Mutational analysis of a nanobody designed against a DUF3224 domain-containing protein

The target is a DUF3224 domain-containing protein from Actinomycetes: MTEIANSAWETFSWEESHYLEPVDGPPLIRADVKRVFHGDVEGTGEAVLLCCRPDEKSAGYVSTEHIVATLAGRSGTFVVQHGASMGDDRPQTLGFVVPNSGTGGLTGLTGTCAFGHDEEGKAYFRLEYQLP

The starting nanobody, numbered sequentially along its chain, is: EVQLVESGGGVVQPGRSLRLSCAASGFTVSRKFMHWVRQAPGKGLEWIGWINPGGSTDYNPSLKSLVTISRDDSTNTLYLQMNSLRAEDTAIYYCARSDSFFGLRYFDYWGKGTLVTVSS

Modelled complex:
């Protein structure tokens, strides 16, 4: 049975560096990111993002994020990989729980996820998941 | 309550410099992506640049040589320094907040703006 968790999040640490400065084209960016989650997932995340932002209208990233949280009354950790692109008419997104990454009360967690922003610009984290 | 209040606008002569301020309350500016955006009469929004939580800045390439964004964490205030002002820089200037890496998109709060008029 697939469950749905909806959470807000905010970033409280963002440390970036350029890991590649091409002769032509935009720099490639690593960001070390920390965030807090509130809602159905209640906890914190630490991530590394690999980013590219060629101009004000175009960007993409991928991320591996370790989340320490309570979900459905269970405490533990899990890892998600997620990403998005923006710049064409059709943004692309991906997000999933890394298989077997759950610990503690979240052992066996599986699912898909999305990090996004609503029409008012508020950050959301949606997790569609199963727990044994 | 999150609030952003811009100030420092007014009428200036071409070639002069101007510094705008954005006083923030209800959150810590160093924990958010903070942006400056402007809207000239009859035009859409134009993103000027940002300062991210780690203190790094990035700018609209067409404006990069003319502007500098900084912040003062002790007063929770964002700044926009503009140099060599031209008539086309006449606009309402807004500060805005996001948790988003994606430039002009996904502002969750912004101010009412401050008008800058560059007039010869």

All structures here are computed, and every statement about binding rests on a prediction for the interface, not on a measurement.

The first design mutates binder aspartate 99 to glutamine and is predicted to bind more weakly than the starting nanobody, which remains the reference, the best design so far. Asp99, in CDR3, lies against the like-charged target Glu10 and hydrogen-bonds to the backbone of target Thr11. Glutamine removes the charge, but the mutant cannot be placed reliably on the target, so its contacts offer no explanation.

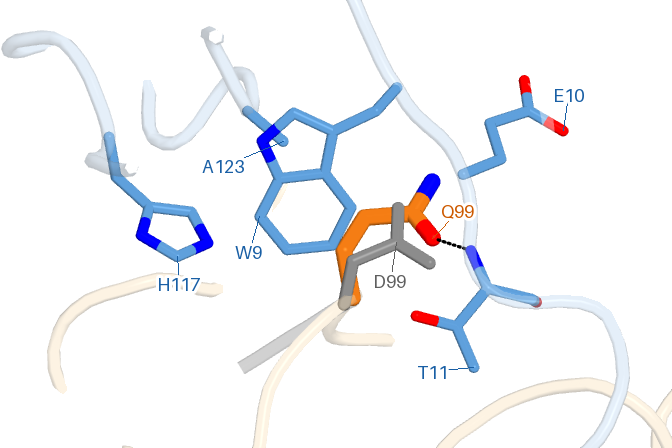
Aspartate 99 to glutamine near target Glu10 and Thr11, with the old side chain gray, the new one orange and target residues blue. Only one of the repeated predictions is pictured each time, with dashes for its possible hydrogen bonds; the text counts only contacts that most of the models share.

Changing tyrosine 106 to threonine in CDR3 is predicted to impair binding. The tyrosine rests on target Met86 and His117. No dependable pose emerges for the mutant, but threonine is probably too short to cover that surface.

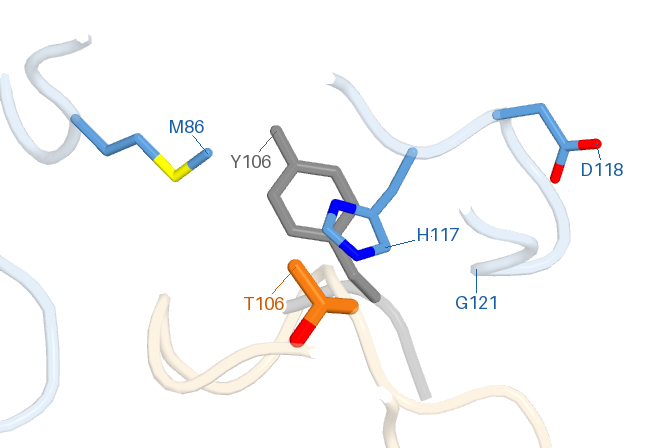
Tyrosine 106 to threonine, with target Met86 and His117.

A design combining asparagine 52 to leucine in CDR2 with aspartate 108 to glutamine in CDR3 is predicted to bind more weakly. Binder Asn52 touches target Trp14 and hydrogen-bonds to Glu16, while binder Asp108 meets target Lys122. The mutant's placement is uncertain, and the loss cannot be assigned to either mutation.

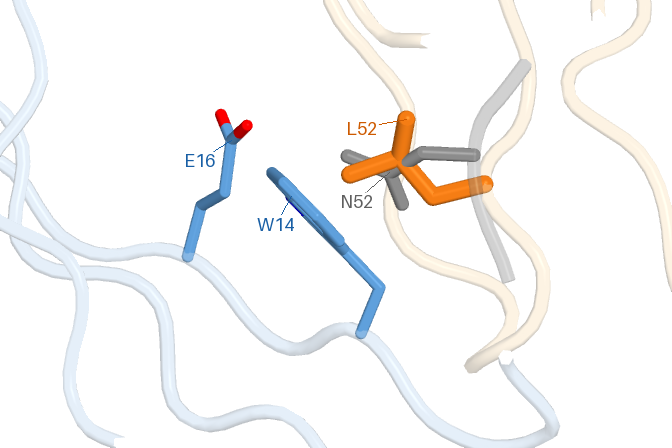
Asparagine 52 to leucine, with target Trp14 and Glu16.

Mutation of aspartate 99 to tyrosine is predicted to impair binding severely. A bulky ring may not fit where the aspartate meets target Glu10 and Thr11, although the modelled complex is too uncertain to confirm this.

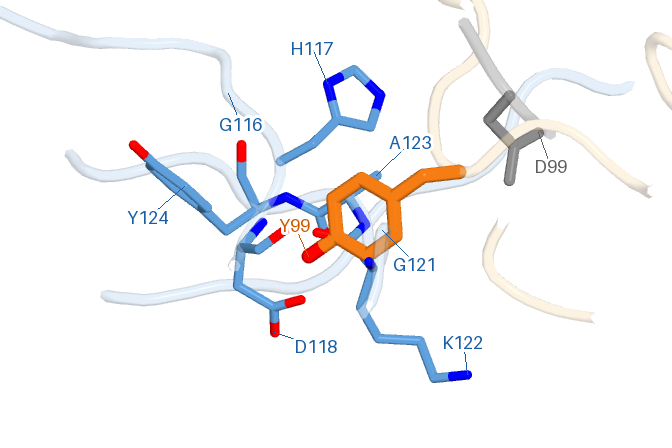
Aspartate 99 to tyrosine, overlaid on the reference pose near target His117, Lys122 and Ala123.

Weaker binding is predicted for aspartate 108 to serine. Losing an acid beside target Lys122 plausibly costs both contact and electrostatic attraction, though the serine's own position is unresolved.

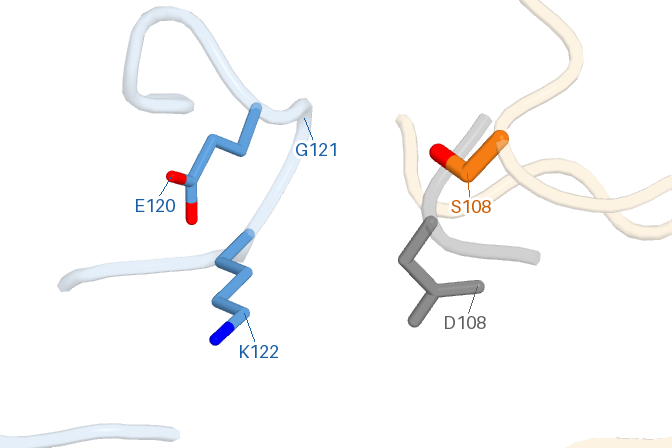
Aspartate 108 to serine, with target Glu120, Gly121 and Lys122.

With glycine 103 mutated to arginine in CDR3, the nanobody is predicted to bind more tightly. Glycine makes no lasting contact, whereas arginine reaches Glu56 in a target loop, despite approaching the positive target Arg53. Binder Arg105 gains a hydrogen bond to the backbone of target Lys57, and binder Phe101 replaces Phe102 against target Tyr61. Engaging the loop appears to outweigh the hydrogen bonds lost by binder Asn52 and Asp99. This design becomes the reference.

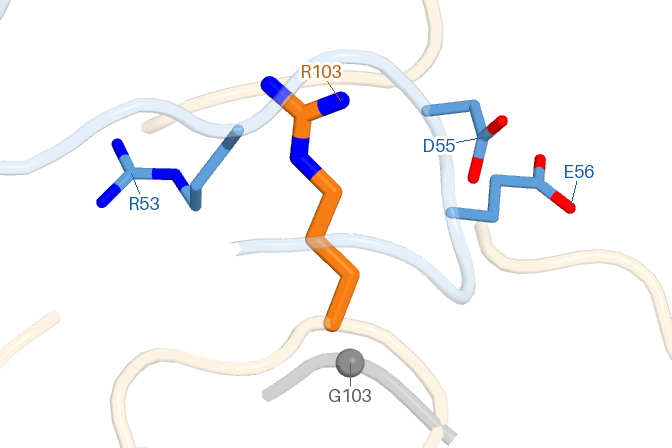
Glycine 103 to arginine, with target Arg53, Asp55 and Glu56.

On this new background, aspartate 99 to glutamine is again predicted to impair binding. Glutamine keeps the contact with target Glu10 but gives up one with Trp9, and in CDR2, Pro53 leaves target Ser13 while Gly54 loses its backbone hydrogen bond to target Trp14. Relieving the charge repulsion seems insufficient by itself.

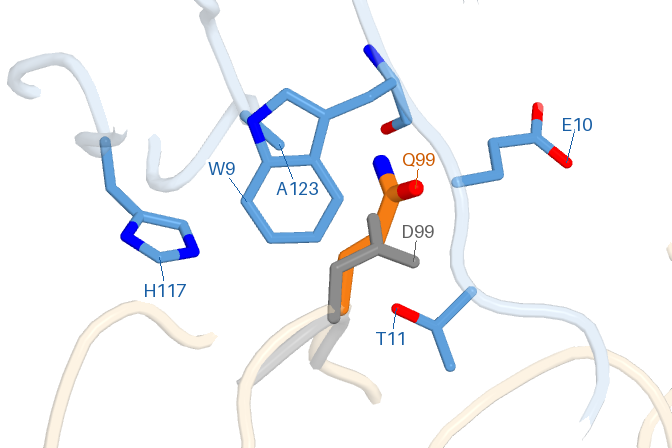
Aspartate 99 to glutamine, with target Trp9, Glu10 and Thr11.

Mutating phenylalanine 102 to serine in CDR3 leaves predicted binding essentially unchanged. The ring lies against target Ala59 and Met86, which serine only grazes. Other residues may compensate, since binder Phe101 now reaches target Met86, and binder Pro53 and Asp99 meet target Thr11 and Ala123, respectively. The reference keeps phenylalanine.

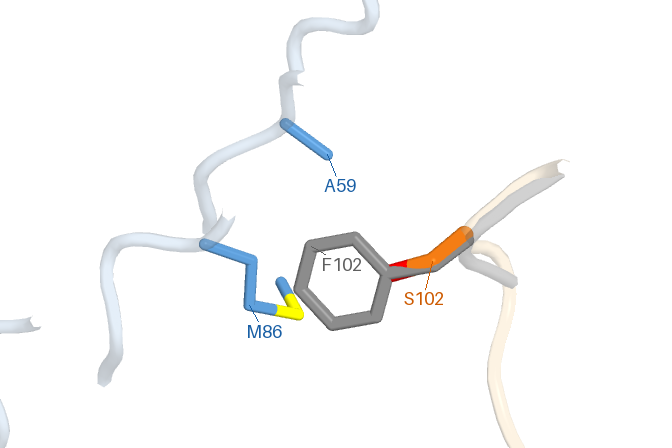
Phenylalanine 102 to serine, with target Ala59 and Met86.

A design combining aspartate 99 to glutamine with phenylalanine 102 to tyrosine is predicted to bind more tightly. Binder Gln99 contacts target Trp9, Glu10 and Ala123 without charge repulsion and forms hydrogen bonds with Thr11. Binder Tyr102 retains target Ala59 and Met86 and adds His117. Binder Ser100 now hydrogen-bonds to that histidine, as the Asp108 backbone does to target Lys122. Because glutamine alone is unfavorable, tyrosine evidently helps in its presence, but the effect of tyrosine alone is unknown. Both mutations enter the reference.

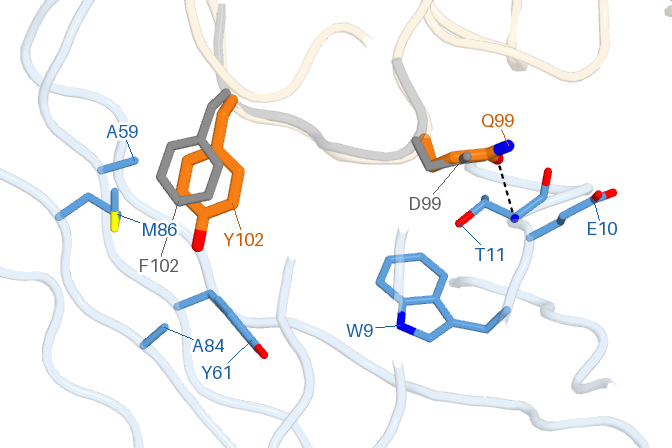
Aspartate 99 to glutamine and phenylalanine 102 to tyrosine, with target Trp9, Glu10, Thr11, Ala59 and Met86.

Changing asparagine 52 to isoleucine is predicted to improve binding. The side chain's contact shifts from target Trp14 to Glu16. Elsewhere, binder Arg103 gains a hydrogen bond to the backbone of target Asp55, while binder Asn60 loses one to target Glu56. The asparagine has already lost its own hydrogen bond in this background, so a nonpolar replacement may sacrifice little. Isoleucine is carried forward.

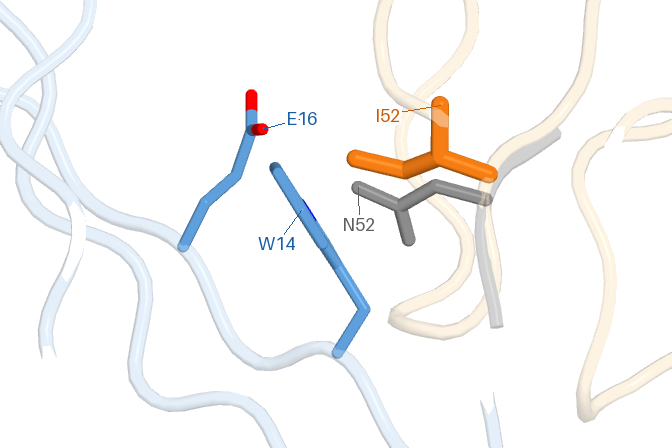
Asparagine 52 to isoleucine, with target Trp14 and Glu16.

The design with valine 29 mutated to isoleucine is predicted to bind about as tightly as the reference. Neither side chain at this CDR1 position makes sustained contact with the target, and valine stays.

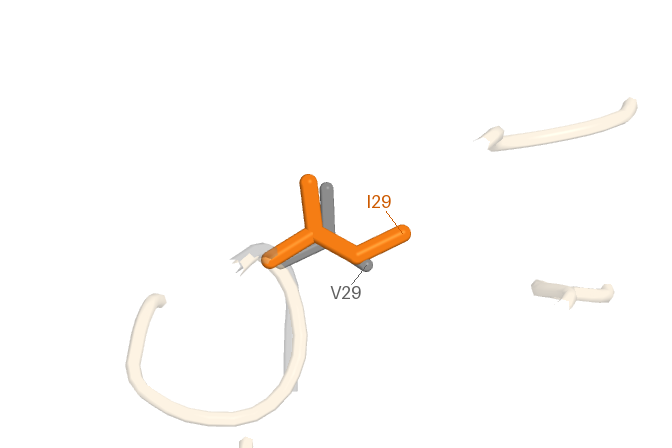
Valine 29 to isoleucine, with no target residue near enough to draw.

Tighter binding is predicted for leucine 104 to glycine in CDR3. Leucine only brushes target Glu56, and glycine has no persistent contact. The neighboring Arg103, however, gains a hydrogen bond to the backbone of target Arg53, while binder Tyr109 parts from target Lys122. Glycine's backbone freedom may let CDR3 settle better against the target loop. The mutation joins the reference.

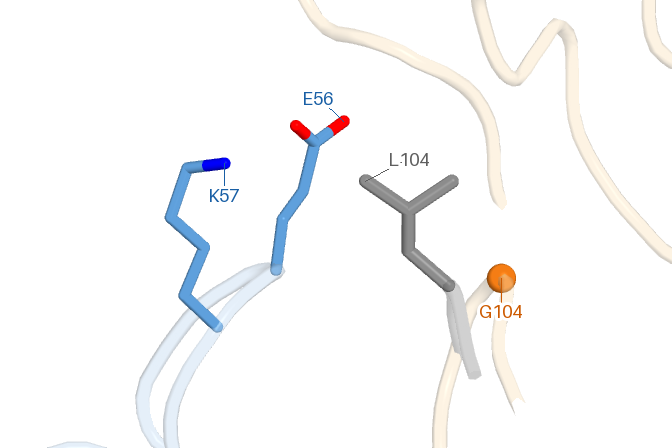
Leucine 104 to glycine, with target Glu56 and Lys57.

Mutation of phenylalanine 101 to glutamine in CDR3 makes little difference to predicted binding. The ring spans target Trp14, Cys51, Arg53, Ala59 and Tyr61. Glutamine loses Ala59 and Tyr61 but hydrogen-bonds to Arg53, which may offset the reduced packing. It is not adopted.

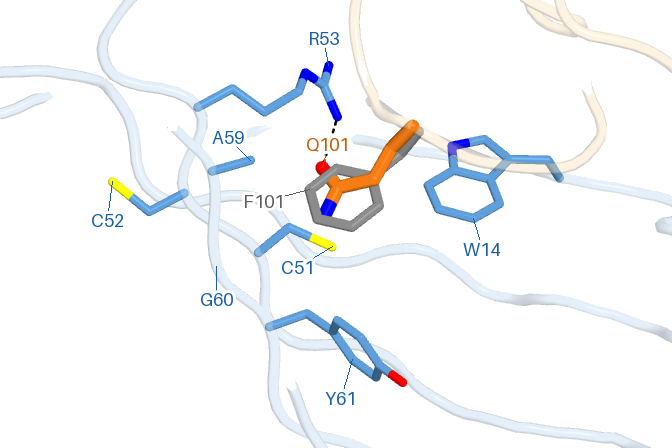
Phenylalanine 101 to glutamine, with target Trp14, Cys51, Arg53, Ala59 and Tyr61.

With phenylalanine 101 mutated to tryptophan, the nanobody is predicted to bind more weakly. Tryptophan keeps all of the phenylalanine's partners and adds target Gly60, and binder Ser100 gains packing against target His117. These contacts do not explain the loss, although the larger ring may fit with some strain.

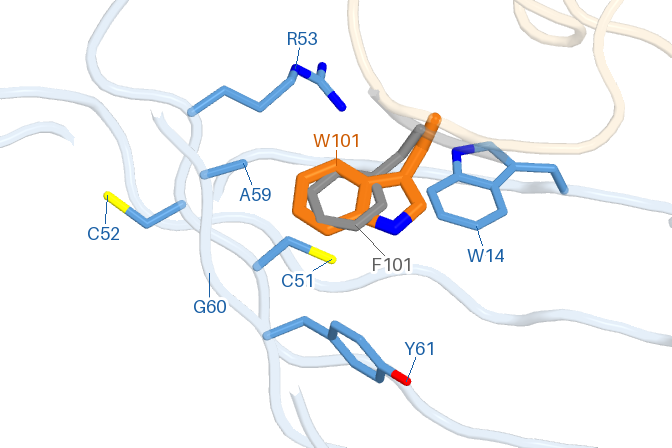
Phenylalanine 101 to tryptophan, with target Trp14, Arg53, Gly60 and Tyr61.

Together, glutamine 99 to glutamate and arginine 103 to leucine are predicted to impair binding greatly. Glutamate restores a negative charge beside target Glu10 and loses Trp9 and Ala123. Leucine lies along target Arg53, Asp55 and Glu56 but cannot reproduce arginine's hydrogen bonds to the loop backbone. The hydrogen bonds from binder Arg31 to target Phe12 and from binder Ser100 to target His117 also disappear. Either mutation, or both, could account for the loss.

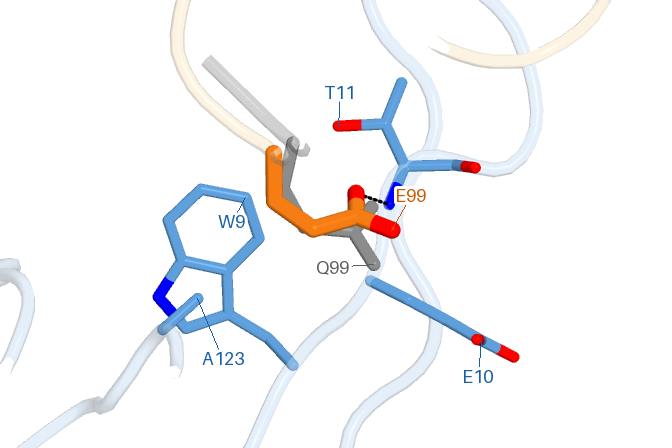
Glutamine 99 to glutamate, with target Trp9, Glu10, Thr11 and Ala123.

Changing phenylalanine 101 to valine gives a design predicted to bind more weakly. Valine retains target Trp14, Cys51 and Arg53, and its backbone hydrogen-bonds to Arg53, but it falls short of Ala59 and Tyr61. Binder Gln99 also loses target Ala123. Since glutamine at position 101 gives up the same packing without penalty, valine's short, branched shape or its lack of a polar group may be responsible.

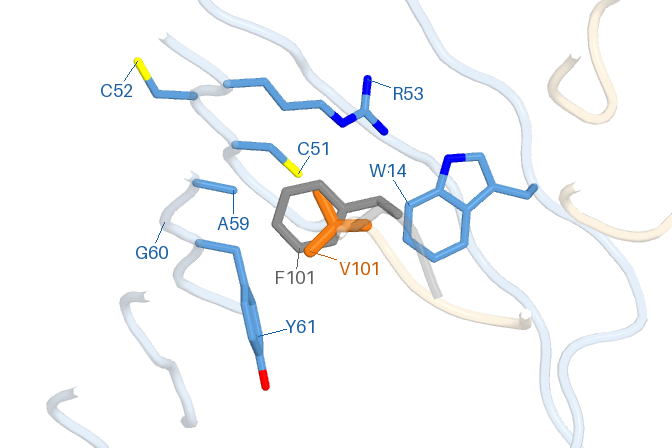
Phenylalanine 101 to valine, with target Trp14, Cys51, Arg53, Ala59 and Tyr61.

The best design carries asparagine 52 to isoleucine, aspartate 99 to glutamine, phenylalanine 102 to tyrosine, glycine 103 to arginine and leucine 104 to glycine. It is predicted to bind far more tightly than the starting nanobody, and its interface is modelled with confidence. Its sequence is: EVQLVESGGGVVQPGRSLRLSCAASGFTVSRKFMHWVRQAPGKGLEWIGWIIPGGSTDYNPSLKSLVTISRDDSTNTLYLQMNSLRAEDTAIYYCARSQSFYRGRYFDYWGKGTLVTVSS

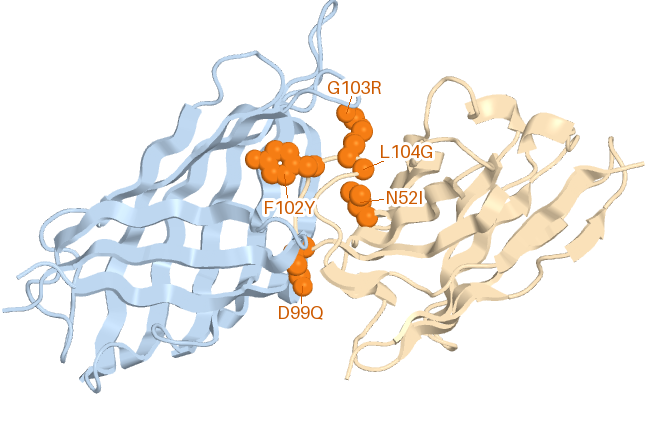
The final complex, with the target pale blue, the binder pale orange and the mutated side chains as orange spheres.

Against this target, the predictions favor an interface carried mainly by CDR3. Binder position 101 suits phenylalanine among target Trp14, Cys51, Arg53, Ala59 and Tyr61, and tolerates glutamine. Tyrosines at 102 and 106 cover target Met86 and His117, and neutral glutamine at 99 is favored beside target Glu10 when paired with binder Tyr102. Position 103 favors arginine, a long hydrogen-bond donor that reaches the backbone of target Arg53 and Asp55, with flexible glycine at 104. Around this core, isoleucine at 52 meets target Glu16 and aspartate at 108 meets target Lys122. Binder Arg31, Lys32, Phe33, Trp47, Trp50, Pro53 and Arg105 add contacts whose importance is untested.

The predictions disfavor tyrosine at 99, tryptophan or valine at 101, threonine at 106, serine at 108, and the pairings of glutamate 99 with leucine 103 and of leucine 52 with glutamine 108. They favor side chains whose size and hydrogen bonding suit both the target and the neighboring binder residues over those that simply touch more of the target.